Mutating a minibinder against a DUF177 domain-containing protein

The target was a DUF177 domain-containing protein from an Anaerolineaceae bacterium.

Target sequence: MLRLKVGHILNKPVGFVSDVQIKGKEFHIASDLFVDSLFGSISLTRVPLGILVAGDVEATSSTECGRCLVNHLSTTSASISELYSEHDNEQSQFTIGDNCELDLGPFFRELLLVLEPIQALCLPECKGLCANCGANLNKSECECCEENINENLSIAF

Starting minibinder: DRRRIERLYNELRRTAREFLEALDRGDREEAYRLLERFLRLFREFVREAARVEDREERREVKDAVEDAMRMGDFIVEALPRQ

Predicted complex (target, then binder):
Amino acid sequence: MLRLKVGHILNKPVGFVSDVQIKGKEFHIASDLFVDSLFGSISLTRVPLGILVAGDVEATSSTECGRCLVNHLSTTSASISELYSEHDNEQSQFTIGDNCELDLGPFFRELLLVLEPIQALCLPECKGLCANCGANLNKSECECCEENINENLSIAF
Amino acid sequence: DRRRIERLYNELRRTAREFLEALDRGDREEAYRLLERFLRLFREFVREAARVEDREERREVKDAVEDAMRMGDFIVEALPRQ
């Protein structure tokens, strides 16, 4: 939940800048987007139409490896730039409300989802799971991955 | 919609260029208007990009979003400081 109070900026002249540090743990960016940590540095600049939000953020989430299914931390970085208007009487997401707040959540959610890796791996060389027995090939070897050229054991059964 | 994503990307590039031209001629009012337009287009661009489900298209779209982010960074840095 990335809501910022900006009433003190609205009363400043054009060009006024306020810097904000974002630091949170176990944080809901949106109802469907949870992160283990969120860090960032953003600036709020008074411009003629409202407030320009610009900066960089970094979100870290626990995610499942696409090959071995072990949970690991994955980090996504984004630079944000967004203009919030003070006089849009019908738009909700990108309007500074009567309580002098703006909500970065909806836009940041969409941006992070687009920037998420297509295949999240715990490490670049992840060996994955054995298709036959399900062993994690990063931690152990299994006999299923070796072809038995001599089928001598089959005659015993 | 791939065609819509491409149109939005091209419009972002065009708007960024017009913004820099407005700054070069000292037209601050027009520069702020073009900044507003760029950021509205970028929101829509990201929203359309987020709907892409095909894995190969998602890779290309992600690259395009990162390029547009860099355009936005450049535009914001080019604003006159007070």

All structures and effects described here were predicted by computation, and none was measured.

The first mutant combined Tyr32→Arg, Arg47→His, Lys62→Asn and Leu79→Val in the binder. Predicted binding was greatly reduced relative to the starting design, which remained the incumbent, the best design so far. Tyr32, in helix 2, had rested against target Val47 and Pro48, and Lys62, in helix 3, against target Leu115; the other two positions were marginal. The mutant could not be placed reliably on the target, and no single mutation could be blamed.

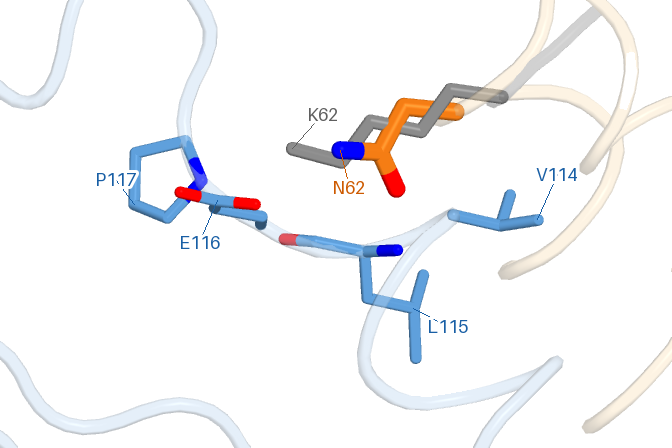
Lys62→Asn is shown near target Val114, Leu115, Glu116 and Pro117, with the old side chain gray, the new one orange and the target's residues blue. Throughout, dashed lines are the polar contacts of just the one model drawn; only those that persist from model to model count as bonds in the text.

Arg40→Phe, in helix 2, was predicted to impair binding. The arginine had no lasting contact with the target, whereas the phenylalanine lay against target Gln91, and binder Arg47 acquired a hydrogen bond to target Gln93. These additions did not explain the loss, but they showed that new contacts need not make a better design.

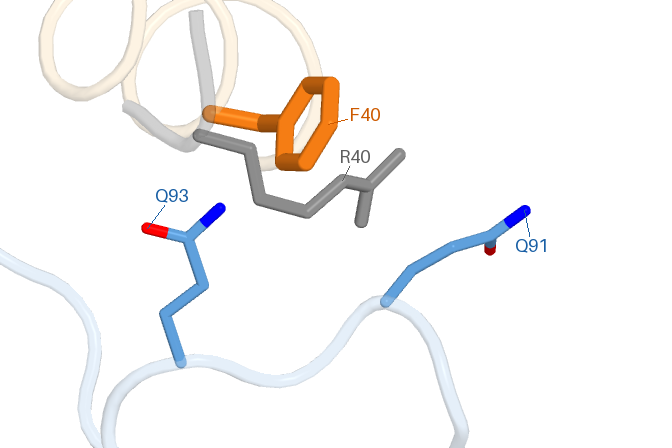
Arg40→Phe is shown with target Gln91 and Gln93.

Glu36→Arg, one turn earlier, also brought a predicted loss. The glutamate had packed against target Leu49 and Leu83. Arginine kept Leu83 and hydrogen-bonded to the backbone of target Pro48, but gave up Leu49. The new bond apparently did not compensate for the altered packing or reversed charge.

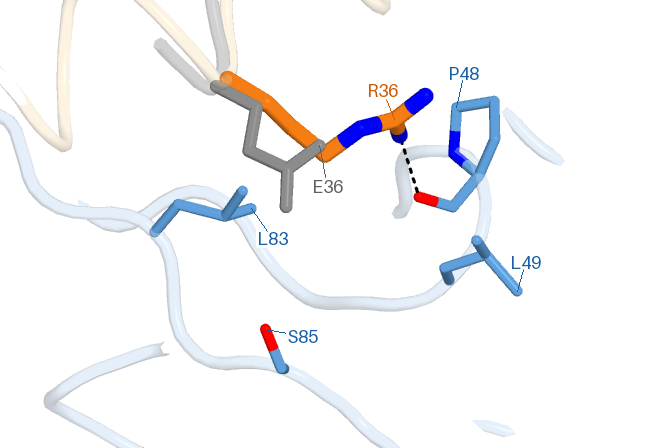
Glu36→Arg is shown with target Pro48, Leu49, Leu83 and Ser85.

Leu35→Val, Glu36→Ala, Met69→Ala and Gln82→Ala together were predicted to be severely damaging, and no dependable binding arrangement emerged. Each shortened a side chain. Leu35 and Gln82 had only grazed the target, but Met69 had reached from helix 3 to both the target's strand residues Ala78 and Ser79 and its helical Leu111 and Leu115. Alanine could hardly fill that space, although its effect was not isolated.

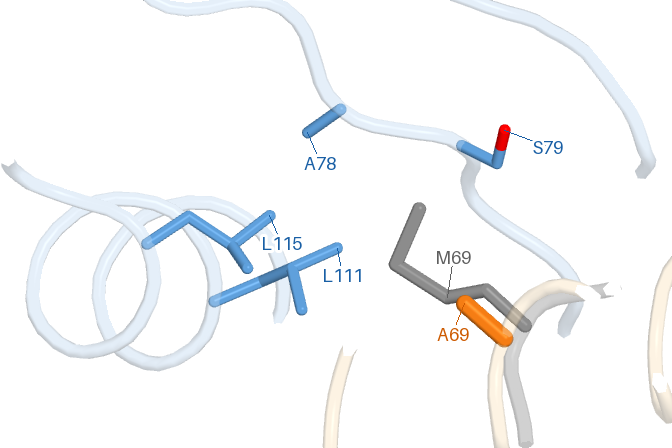
Met69→Ala is shown with target Ala78, Ser79, Leu111 and Leu115.

The next mutant carried Leu39→Asn, Phe42→Leu, Ala49→Glu and Ala50→Lys, all in helix 2. The predicted loss was large, and its position on the target was uncertain. Leu39 had lain along target Ser81, Glu82 and Leu83, Phe42 against target Phe107, and Ala49 against target Val114, with Ala50 at the margin. Placing polar or charged groups on this largely nonpolar face probably contributed.

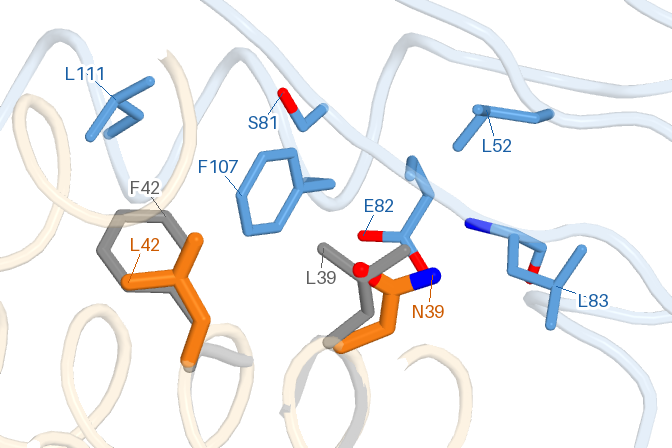
Leu39→Asn and Phe42→Leu are overlaid on the incumbent's pose, with target Leu52, Ser81, Glu82, Leu83, Phe107 and Leu111.

With Ala49→Val alone, predicted binding was reduced. Valine touched target Val114 just as alanine had, so the extra bulk found no new partner. The site may have had room for little more than a methyl group, and β-branched valine also suits a helix less well than alanine does.

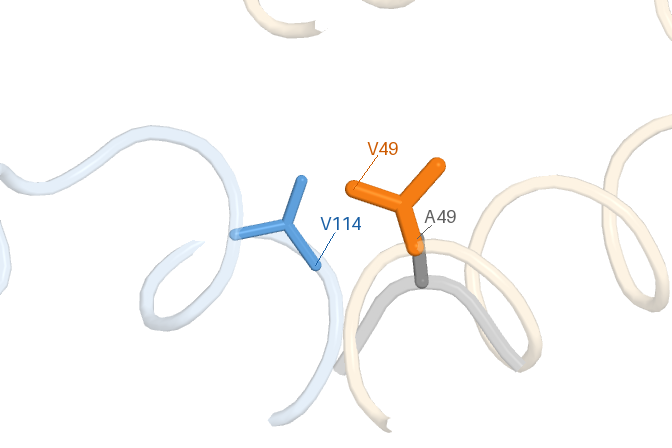
Ala49→Val is shown with target Val114.

Val76→Asp, in helix 3, was predicted to be damaging. Valine had packed against Leu52 on a target strand, and aspartate met target Ala54 instead. Both target side chains are nonpolar, so neither could plausibly repay the cost of drawing a carboxylate out of water.

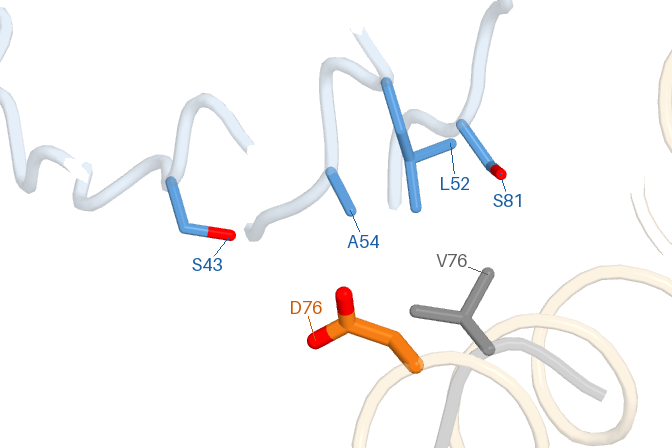
Val76→Asp is shown with target Ser43, Leu52, Ala54 and Ser81.

Combining Arg47→Gly, Lys62→Met, Met69→Leu and Gln82→Ser sharply reduced predicted binding and left no trustworthy model of the complex. Arg47 and Gln82 had been peripheral, but Lys62 and Met69 had both leaned on target Leu115. Their replacements were nonpolar, so shape may have mattered, though glycine could also have destabilized helix 2.

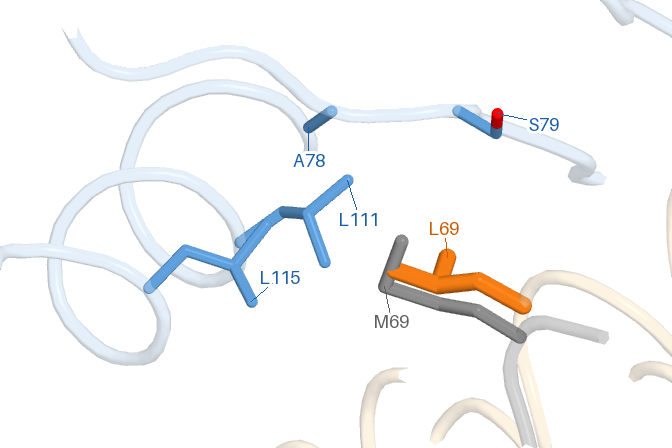
Met69→Leu is shown with target Ala78, Ser79, Leu111 and Leu115.

Leu79→Phe, late in helix 3, was predicted to improve binding, and this mutant became the incumbent. The leucine had only brushed target Leu52, and the phenylalanine made no persistent target contact. Binder Glu36 even lost its packing with target Leu49, as did binder Val76 with Leu52. The contacts therefore did not account for the gain, which may have arisen within the binder itself.

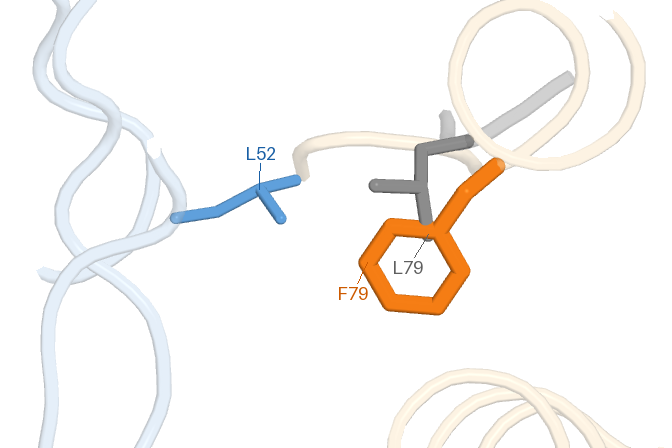
Leu79→Phe is shown with target Leu52.

On this new background, Lys62→Val caused a large predicted loss, and the binder no longer settled convincingly on the target. Lysine had packed against target Leu115, presumably through its hydrocarbon stem. Valine is more hydrophobic but shorter and branched, which suggested that lysine's reach, its charged tip or both were important.

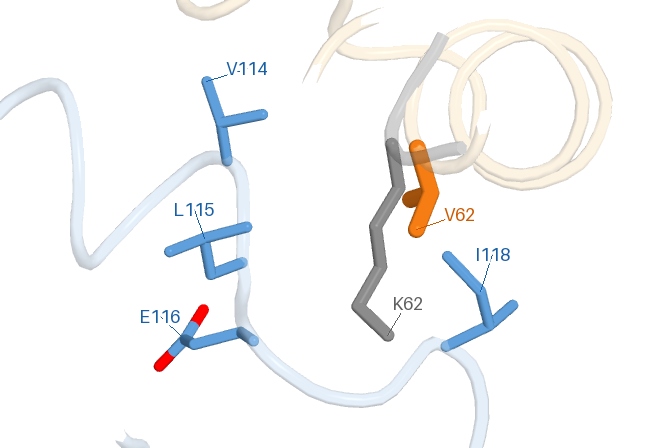
Lys62→Val is overlaid on the incumbent's pose, with target Val114, Leu115, Glu116 and Ile118.

Arg58→Lys, in helix 3, left predicted binding essentially unchanged and was not retained. Arginine had skimmed target Leu113 and Ile118. Lysine packed against Ile118, while binder Arg40 picked up a contact with target Gln91. Either long, positive side chain seemed acceptable at this edge of the site.

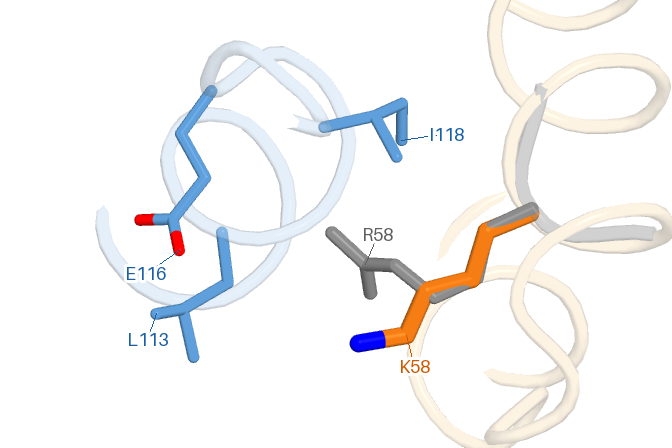
Arg58→Lys is shown with target Leu113, Glu116 and Ile118.

Lys62→Leu, Val65→Met, Glu66→Gln and Arg81→Gln were jointly predicted to impair binding severely. Lys62, Val65 and Glu66 had covered target Val114 and Leu115, while Arg81, farther along helix 3, had touched target Val17 and Thr45. The mutant had no well-defined pose. Replacing Lys62 might have sufficed, given the valine result, but the four effects could not be separated.

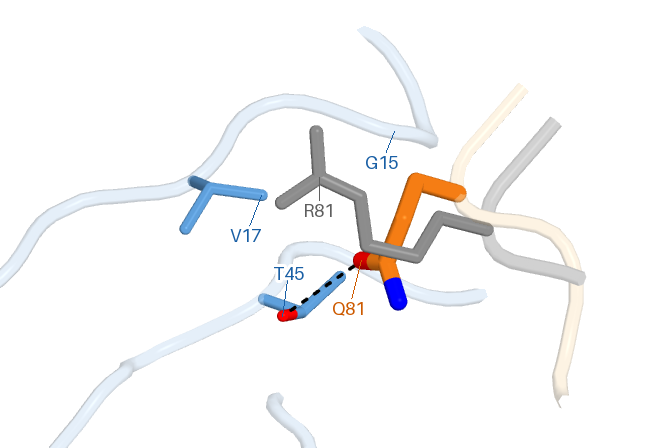
Arg81→Gln is shown with target Gly15, Val17 and Thr45.

Another mutant combined Phe42→Tyr, Asp54→Glu, Arg55→Glu and Asp73→Ser. It was predicted to be advantageous and became the incumbent. Tyr42 preserved the aromatic packing against target Phe107, Glu55 still touched target Ile118, and loop position 54 remained without a steady partner. Asp73 had hydrogen-bonded to target Ser79, whereas Ser73 and its neighbor Gly72 now formed backbone hydrogen bonds to target Ser81. Binder Leu35 and Val76 also came to rest on target Leu52. Closer seating against the target's strands was a plausible reason for the gain, but the credit belonged to the set.

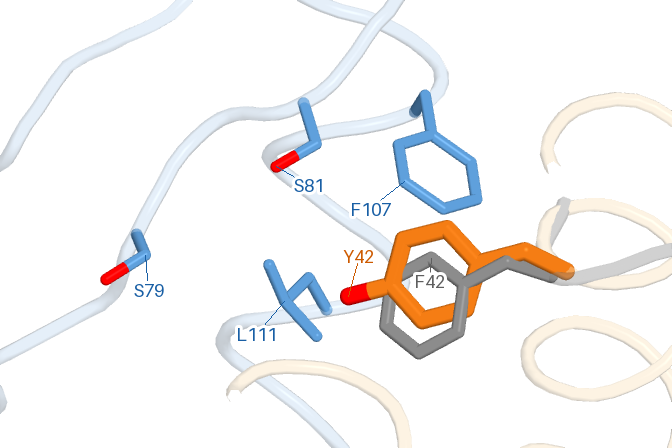
Phe42→Tyr is shown with target Ser79, Ser81, Phe107 and Leu111.

Leu35→Asn, Arg43→Glu, Arg59→Tyr and Lys62→Met, made together, greatly reduced predicted binding. In the incumbent, Leu35 packed against target Leu52, Arg43 against target Phe94 and Phe107, and Arg59 against target Ile118. None of their replacements held a stable contact. The binder adopted a different pose, with Met62 meeting target Phe157 instead of Leu115. Disturbing several separate supports probably cost the original fit.

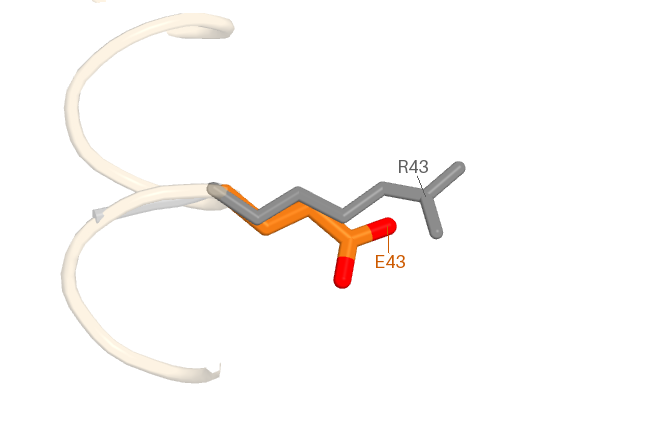
Arg43→Glu is shown with the incumbent superimposed on the mutant, and no target residue is near enough to be drawn.

Val76→Phe produced a large predicted loss. The ring touched the same target residues as valine, Leu52, Ala54 and Ser81, but the backbone hydrogen bonds from binder Gly72 and Ser73 to Ser81 disappeared, as did the packing of binder Pro80 on Leu52. The larger side chain probably propped helix 3 away from the strands. Taken with the aspartate result, this suggested that position 76 needed to be both compact and nonpolar.

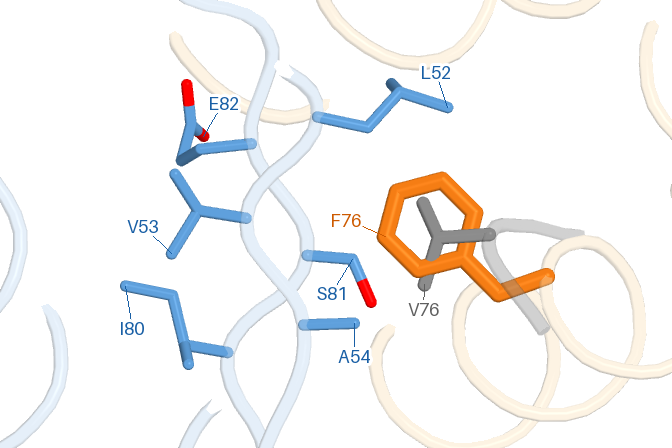
Val76→Phe is shown with target Leu52, Val53, Ala54, Ile80, Ser81 and Glu82.

Ala50→Ile, in helix 2, was predicted to impair binding. Alanine had scarcely reached target Glu110 and Val114, and isoleucine packed against both. Fuller contact thus brought no benefit. As at position 49, a branched side chain may have crowded the target's helix or suited the binder's helix less well.

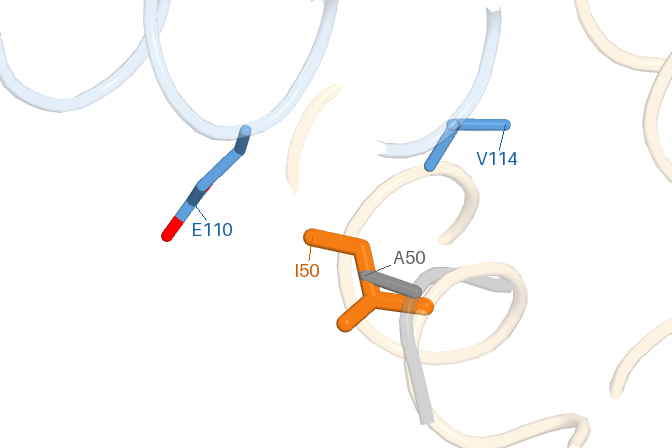
Ala50→Ile is shown with target Glu110 and Val114.

The combination of Tyr32→Phe, Tyr42→Ser, Arg47→Met and Ala50→Pro was predicted to be highly damaging. Phe32 kept target Val47 and Pro48 but lost target Leu83 and the hydrogen bond to the Pro48 backbone, presumably for want of a hydroxyl. Ser42 no longer reached target Phe107, and Met47 could not retain arginine's salt bridge with target Glu110. Pro50 touched target Val114 but risked distorting helix 2. Binder Arg43 also lost Phe107, and the backbone bonds to target Ser81 vanished. Any of the four mutations could have contributed.

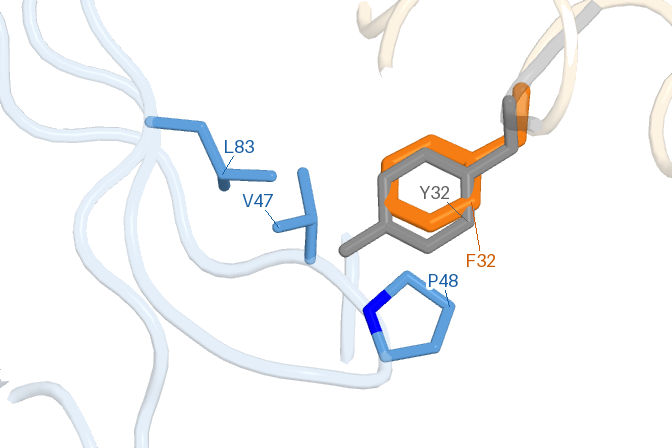
Tyr32→Phe is shown with target Val47, Pro48 and Leu83.

The best design overall therefore carried Phe42→Tyr, Asp54→Glu, Arg55→Glu, Asp73→Ser and Leu79→Phe. Its predicted binding was greatly improved over the start, and its interface was modelled with confidence.

Final minibinder: DRRRIERLYNELRRTAREFLEALDRGDREEAYRLLERFLRLYREFVREAARVEEEEERREVKDAVEDAMRMGSFIVEAFPRQ

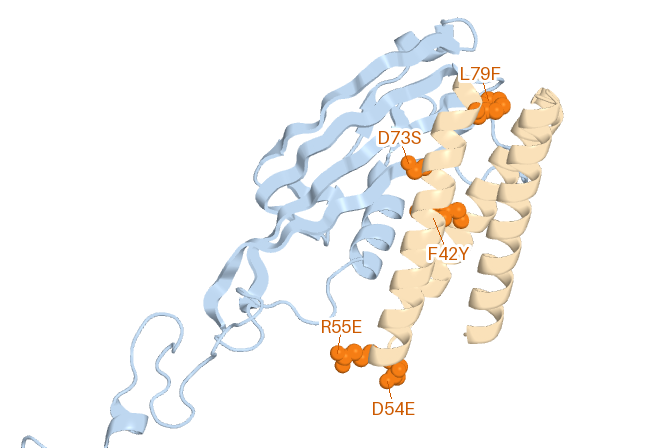
The whole final complex is shown with the target pale blue, the binder pale orange and the side chains that differ from the start as orange spheres.

The predictions favored two binder helices covering a largely nonpolar surface of the target. On helix 2, the favored design had Tyr32 against target Val47 and Pro48, Leu35 and Leu39 on the target's strands, an aromatic ring at 42 and Arg43 against target Phe107, Val46 against target Phe107, Glu110 and Leu111, and Arg47 paired with Glu110. On helix 3, Lys62, Val65, Glu66 and flexible Met69 covered target Val114 and Leu115, while small residues at 72 and 73 accompanied backbone bonding to target Ser81. Many of these preferences were inferred from contacts and grouped mutations.

The firmest evidence came from single mutations. The predictions favored lysine over valine at binder position 62, alanine at 49 and 50, a compact nonpolar residue at 76, and phenylalanine over leucine at 79, while either arginine or lysine served at 58. They disfavored arginine at 36, phenylalanine at 40, a carboxylate or large ring at 76, and added bulk where the binder already lay close to the target, even when it created new contacts.